Shaping a nanobody against an Hpt domain

The starting design is a nanobody modelled against a helix and the following loop of an Hpt domain-containing protein from Acidobacteriota.

Target: MGTPQQAMAEALDRLWKQHHPQIVERVSQIESATRALQANELSKDQQGQANAAAHKLAGVLGTFGLTKGTVLAREAELLYAGDAEPDPGSVPRLHEIASELKVLVSSRK

Starting nanobody: QVQLVESGGGLVQAGGSLRLSCAASGFASEIIIYAWYRQAPGKEREWVAAIWPSNGLTKYADSVKGRFTISRDNAKNTVYLQMNSLKPEDTAVYYCYVLTYGDYWGQGTQVTVSA

A model of the two together, with the target as the first chain:
């Protein structure tokens, strides 16, 4: 058993691997909602699902100390918040967010 | 040292108005979003309103749309929530929220709307 800091890091790594499929799915939900928004095909249900996915993603990424990911997920959460469809001008930013989240999630050691 | 200082809460009768303020200081990075959240007793914290300083985009929760207005003073790094036509259901602790490199929460200000 290593130092307390090493033991904490190992525990977080085990939790990351356990949660990773769900984390990937939540990024995918944001991405899919953004493609639907771009195509003018975003349903209210899909918007609500993207908002919830972004909310949960921000929380989980914060647990793992991925501050940039938390910030990106929070912005996506707020862009999909409420019952009004996101402004179409937000599509490029939402694609950028999803792309950055995919990189961040795939490259965590 | 990052600080968020809320003010303007209090007791008001239904139908009345309050204006909440949040002064933000100590941020080195540009602020991406100012927002207000609220938490009623026994409930989860919920989003109320947001403003993007970069382009002026505003968004509101359905429950407050048309009654609340979020705004900011560009010169003061201060965000406001004008709350009109208040209902007892609006009773909550209201939290200022800033998204930048990281996210930051104020300590909250109590709003109580009596019938």
């Amino acid at each position: 058993m290593g130092t307390p800091q090493q033991a904490m890091a190992e525990a977080l790594d085990r939790l990351w691997k356990q949660h990773h499929p769900q984390i990937v799915e939540r990024v995918s939900q944001i991405e899919s909602a953004t493609r639907a928004l771009q195509a003018n095909e975003l349903s209210k249900d899909q918007q609500g699902q993207a908002n919830a996915a972004a909310h949960k993603l921000a929380g989980v990424l914060g647990t793992f100390g991925l501050t940039k990911g938390t910030v990106l997920a929070r912005e996506a959460e707020l862009l999909y918040a409420g019952d009004a469809e996101p402004d179409p001008g937000s599509v490029p930013r939402l694609h950028e967010i999803a792309s950055e989240l995919k990189v961040l999630v795939s490259s965590r050691k | 040292q990052v600080q968020l200082v809320e003010s303007g809460g209090g007791l008001v009768q239904a139908g009345g108005s309050l204006r909440l303020s949040c002064a933000a200081s100590g941020f080195a990075s540009e602020i991406i979003i100012y927002a207000w959240y609220r938490q009623a007793p026994g409930k989860e914290r919920e989003w109320v309103a947001a403003i993007w300083p970069s382009n002026g985009l505003t968004k509101y929760a359905d429950s407050v749309k048309g009654r609340f207005t979020i705004s900011r003073d560009n010169a003061k790094n201060t965000v406001y929530l004008q709350m009109n036509s208040l209902k007892p259901e609006d009773t909550a602790v209201y939290y200022c929220y800033v998204l930048t490199y990281g996210d930051y929460w104020g300590q909250g200000t109590q709003v109580t709307v009596s019938a």

Numbering runs sequentially along each chain, without an antibody scheme. All structures and binding effects here are computed, not measured.

The binder's Ile33 (CDR1), Trp47 (framework), Trp52 and Lys59 (CDR2) surround target Leu78. Its Leu99 (CDR3) lies further back along the helix, and its framework Lys65 forms a salt bridge with target Asp83. Every replacement is in the binder, and this design is the first running best.

Q: Binder Lys59 hydrogen-bonds to the backbone of target Leu79 and Ala81, while CDR3's Tyr101 grazes target Thr67 and Val71. Would K59Q/Y101V be preferred over the running best?

A: No, predicted binding is far worse. The mutant finds no reliable placement, perhaps because those backbone bonds suffer, though either replacement could be responsible.

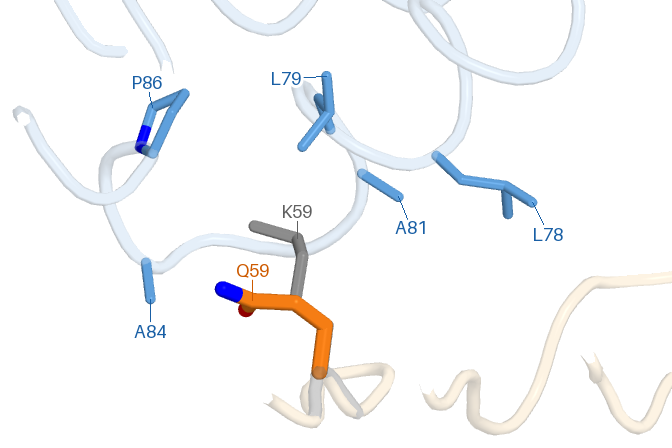
K59Q laid onto the earlier pose near target Leu78, Leu79 and Ala81, with the old side chain gray, the new one orange and target residues blue. These views use one predicted model apiece and draw its polar contacts as dashes; the text follows the consensus of the predictions, so the two can differ.

Q: Binder Trp52 rests against target Leu78 and Leu79, and CDR3's Gly102 brushes target Val71. What's W52V/G102A likely to do to predicted binding?

A: Likely diminish it greatly. No dependable pose emerges. Valine may be too small to cover both leucines.

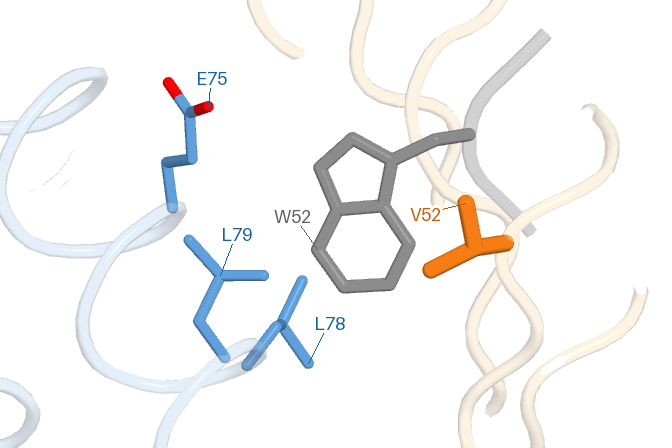
W52V beside target Glu75, Leu78 and Leu79.

Q: Binder Trp52 covers those leucines, and Leu99 meets target Val71, Arg74 and Glu75. Would W52Q/L99Y be expected to bind less well than the running best?

A: Yes, much weaker binding is predicted, with placement uncertain. Glutamine gives up a broad hydrophobic face, and tyrosine may crowd the helix.

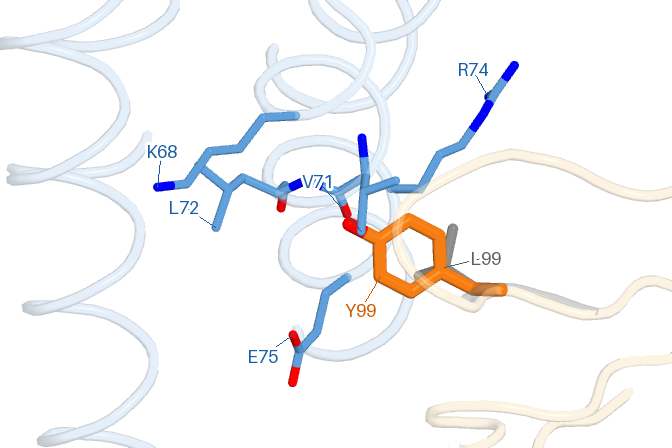
L99Y laid onto the earlier pose near target Val71, Arg74 and Glu75.

Q: Binder Lys59 bonds to the target backbone, while CDR3's Thr100 just reaches target Val71. Would K59W/T100V be preferred?

A: No, the running best is predicted to bind far better. The mutant lacks a credible pose; a rigid indole may be a poor substitute for lysine's flexible hydrogen-bond donor.

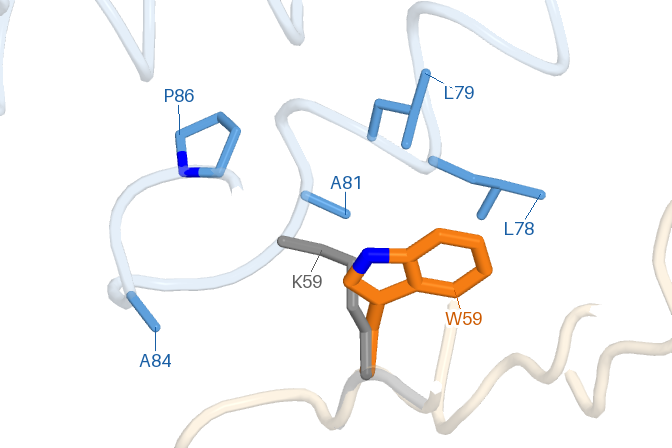
K59W laid onto the earlier pose near target Leu78, Leu79 and Ala81.

Q: What's W52V/Y101N likely to do, changing the binder's cover over target Leu78 and Leu79 and its light contact with Thr67 and Val71?

A: Likely weaken predicted binding sharply, leaving no trustworthy pose. W52V has now fared badly with different partners, which casts suspicion on losing tryptophan.

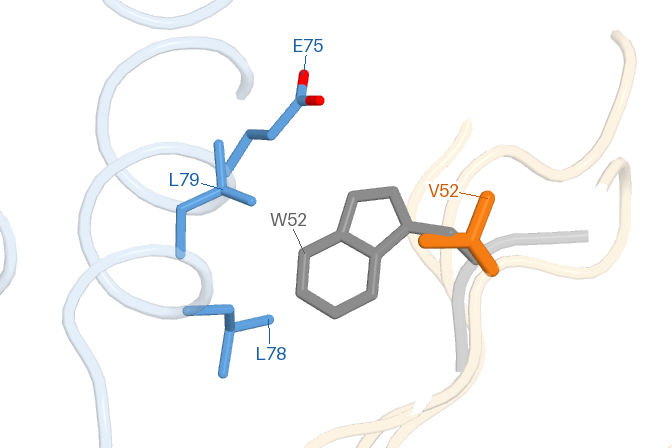
W52V laid onto the earlier pose near target Glu75, Leu78 and Leu79.

Q: W52Y/G102N alters the binder's ring on the target leucines and its glycine near target Val71. Would it be expected to bind less well?

A: Yes, far weaker binding is predicted, without a settled pose. A smaller aromatic ring may not suffice, or CDR3 may need glycine's flexibility.

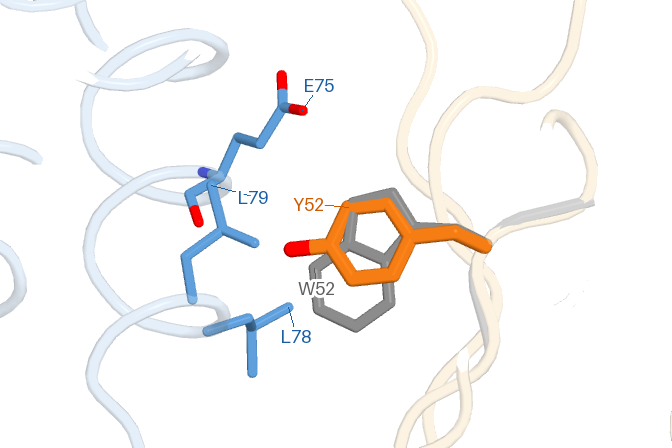
W52Y laid onto the earlier pose near target Glu75, Leu78 and Leu79.

Q: In the binder's CDR3, Tyr97 skims target Arg74 and Leu78, and Tyr101 skims Thr67 and Val71. Would Y97H/Y101Q be preferred?

A: Yes, it is predicted to bind better and becomes the running best. His97 settles against target Arg74, Gln101 stays peripheral, and binder Asp103 gains contact with target Thr70. Smaller polar residues may seat CDR3 better, though neither earns separate credit.

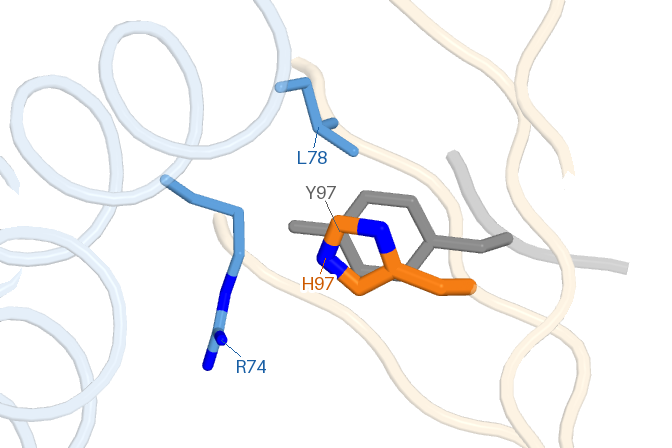
Y97H beside target Arg74 and Leu78.

Q: Binder Leu99 lies against target Val71, Arg74 and Glu75, with Gln101 lightly touching Thr67 and Val71. What's L99Y/Q101S likely to do?

A: Likely diminish predicted binding greatly. The pose is unresolved, as with the earlier L99Y mutant, suggesting that tyrosine fits poorly here.

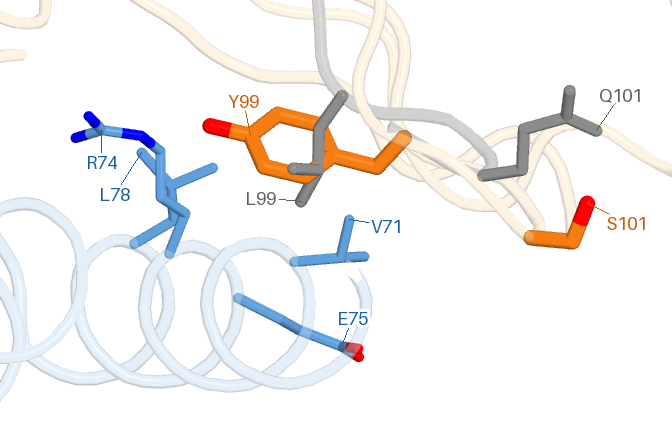
L99Y/Q101S near target Val71, Arg74, Glu75 and Leu78.

Q: The binder's Ala35, in CDR1, only brushes target Leu78. Would A35P be expected to bind less well?

A: Yes, much weaker binding is predicted, although Pro35 presses more fully against that leucine. Contacts do not explain this; proline may disturb the binder's strand by removing a backbone hydrogen-bond donor.

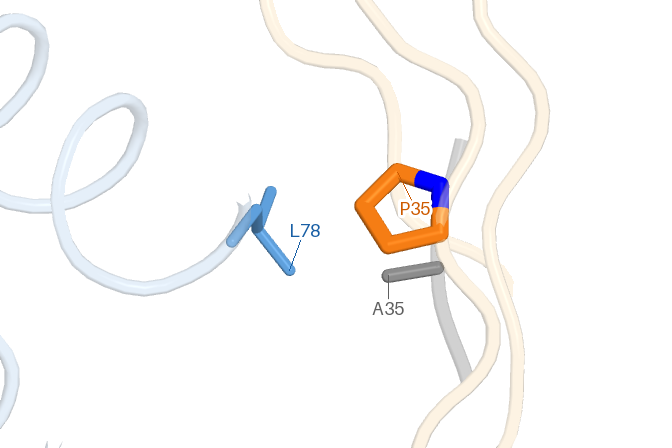
A35P beside target Leu78.

Q: Binder Lys59 now bonds to the backbone of target Leu78, Leu79 and Ala81, while Gly102 grazes Thr67 and Val71. Would K59Y/G102Y be preferred?

A: No, predicted binding falls steeply and no convincing pose remains. A ring may obstruct the backbone bonding, or the glycine's site may lack room.

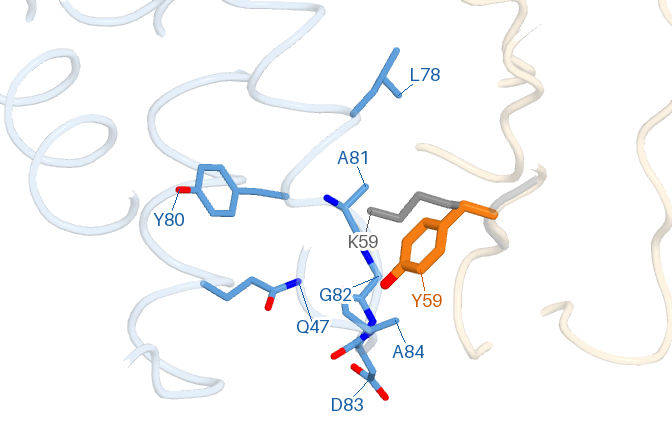
K59Y laid onto the earlier pose near target Leu78, Tyr80 and Ala81.

Q: Binder Leu99 spans target Val71, Arg74 and Glu75, while CDR3's Asp103 touches Thr70 and salt-bridges Arg74. What's L99H/D103E likely to do?

A: Likely diminish predicted binding. Glu103 keeps the bridge, but His99 retains only target Arg74. Losing leucine's hydrophobic fit is a plausible cause.

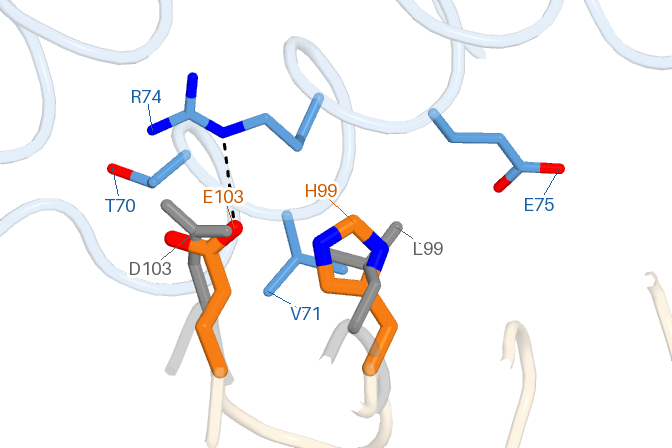
L99H/D103E near target Thr70, Val71, Arg74 and Glu75.

Q: The binder's Leu57, in CDR2, has no lasting target contact. Would L57Y be expected to bind less well?

A: No, better binding is predicted, and this becomes the running best. Tyr57 lightly meets target Ala84, Glu85 and Asp87, while binder Lys59 trades its backbone bond to target Leu78 for one to Ala84. The longer, polar-tipped side chain probably helps engage this loop.

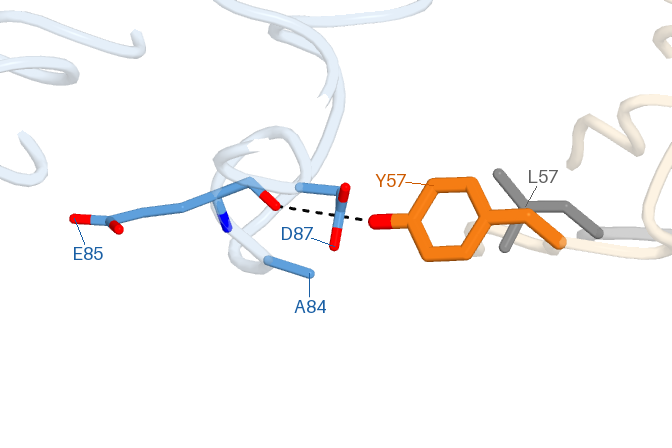
L57Y beside target Ala84, Glu85 and Asp87.

Q: Binder Ile33 contacts target Glu75 and Leu78, and Lys59 bonds to the backbone of Leu79, Ala81 and Ala84. Would I33L/K59N be preferred?

A: No, neither is predicted to bind better, so the running best stays. Leu33 keeps the same contacts, and Asn59 bonds to the backbone of target Leu78 and Ala81. Hydrogen bonding may matter more than charge here, although the earlier glutamine mutant shows that a donor is no guarantee.

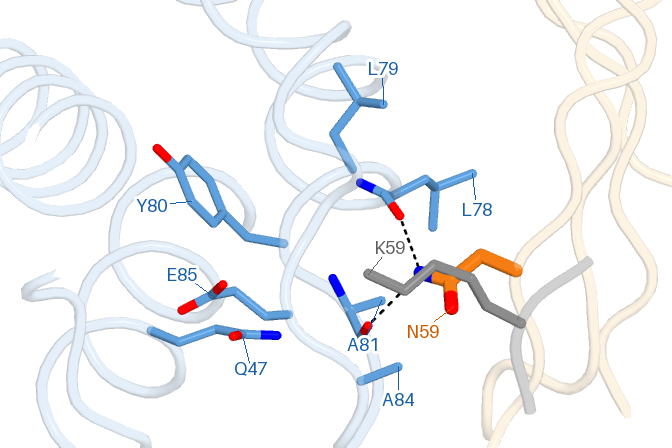
K59N near target Leu78, Leu79, Ala81 and Ala84.

Q: Binder Ile33 sits against target Glu75 and Leu78, and Asp103 against Thr70 and Arg74. What's I33V/D103E likely to do?

A: Likely enhance predicted binding, making this the running best. Both positions keep their partners, including the salt bridge to target Arg74. Binder Trp52 gains a hydrogen bond to target Glu75, and Tyr57 reaches target Leu79, though Leu99 loses target Val71. Smaller valine may let CDR2 settle closer, but its effect is not isolated.

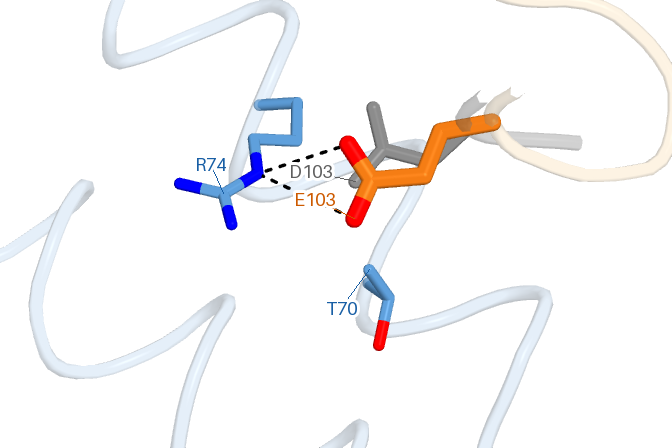
D103E beside target Thr70 and Arg74.

Q: Binder Gln101 only skims target Thr67 and Val71. Would Q101D be expected to bind less well?

A: No, comparable binding is predicted, and glutamine stays. Asp101 is equally peripheral, so its charge probably matters little.

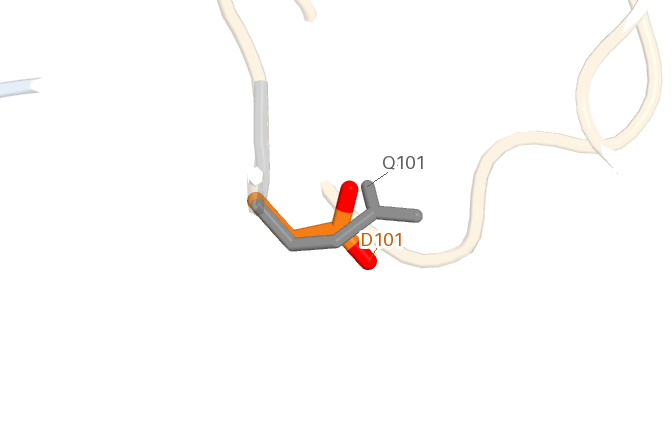
Q101D, with no target residue close enough to be drawn.

Q: Binder Lys59 grips the backbone of target Leu79, Ala81 and Ala84, and Glu103 bridges to Arg74. Would K59R/E103D be preferred?

A: No, predicted binding is about equal, and the running best stands. Arg59 adds backbone bonds to target Leu78 and Glu85, while Asp103 keeps the bridge. Either acid seems workable, though the replacements could offset each other.

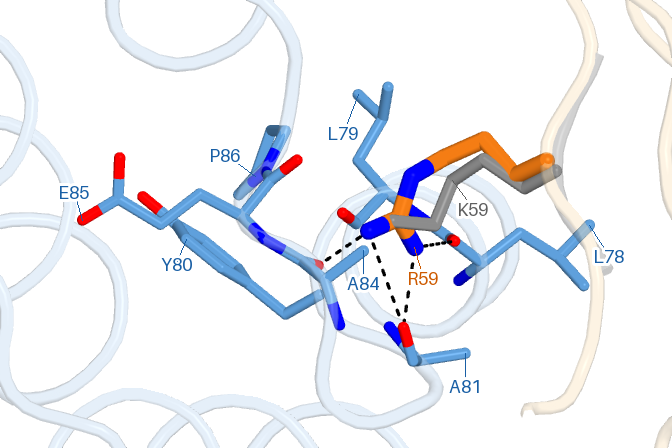
K59R near target Leu78, Leu79, Ala81, Ala84 and Glu85.

Q: Binder Ile32 in CDR1 touches target Glu75, while Trp52 hydrogen-bonds to it and covers Leu78 and Leu79. What's I32K/W52K likely to do?

A: Likely diminish predicted binding greatly. The pose shifts, with Lys32 salt-bridging target Asp87 and Lys52 bonding to the backbone of target Leu78 and Ala81. These polar contacts apparently cannot make up for the lost hydrophobic cover.

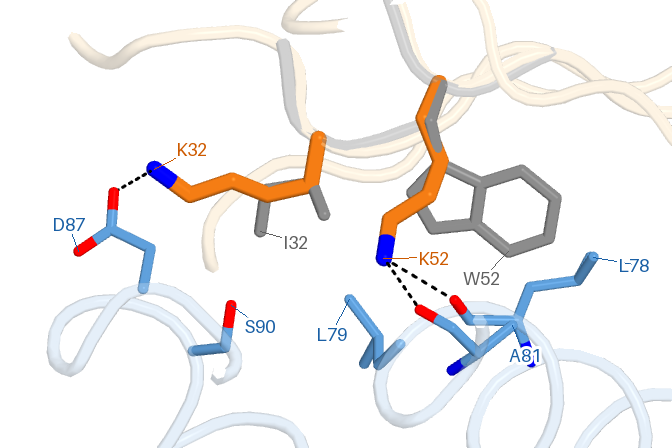
I32K/W52K near target Leu78, Leu79, Ala81 and Asp87, with the old binder laid onto the new pose.

The best design overall carries I33V/L57Y/Y97H/Y101Q/D103E. It has a confidently modelled interface and is predicted to bind far better than the start.

Final nanobody: QVQLVESGGGLVQAGGSLRLSCAASGFASEIIVYAWYRQAPGKEREWVAAIWPSNGYTKYADSVKGRFTISRDNAKNTVYLQMNSLKPEDTAVYYCHVLTQGEYWGQGTQVTVSA

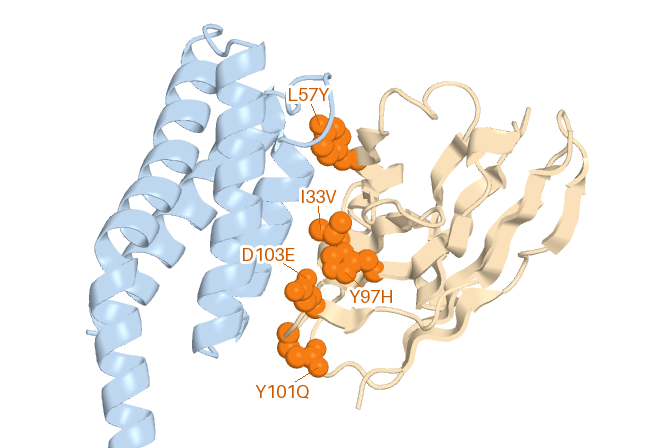
The final complex, with the target pale blue, the binder pale orange and side chains that differ from the start as orange spheres.

The predictions favor hydrophobic cover for target Leu78 and Leu79, supplied by binder Trp52 with help from Trp47, Ala35 and an aliphatic residue at 33. They favor a hydrogen-bond donor at binder position 59 (lysine, arginine or asparagine) for the target backbone around Ala81, and tyrosine at 57 reaching toward target Asp87. Around target Arg74, they favor leucine at binder position 99 and an acid at 103, with His97 and Gln101 favored as a pair.

The predictions argue against proline at binder position 35. They also disfavor replacing Trp52 or Gly102, or putting rings at 59 or 99, although that evidence comes entirely from paired replacements.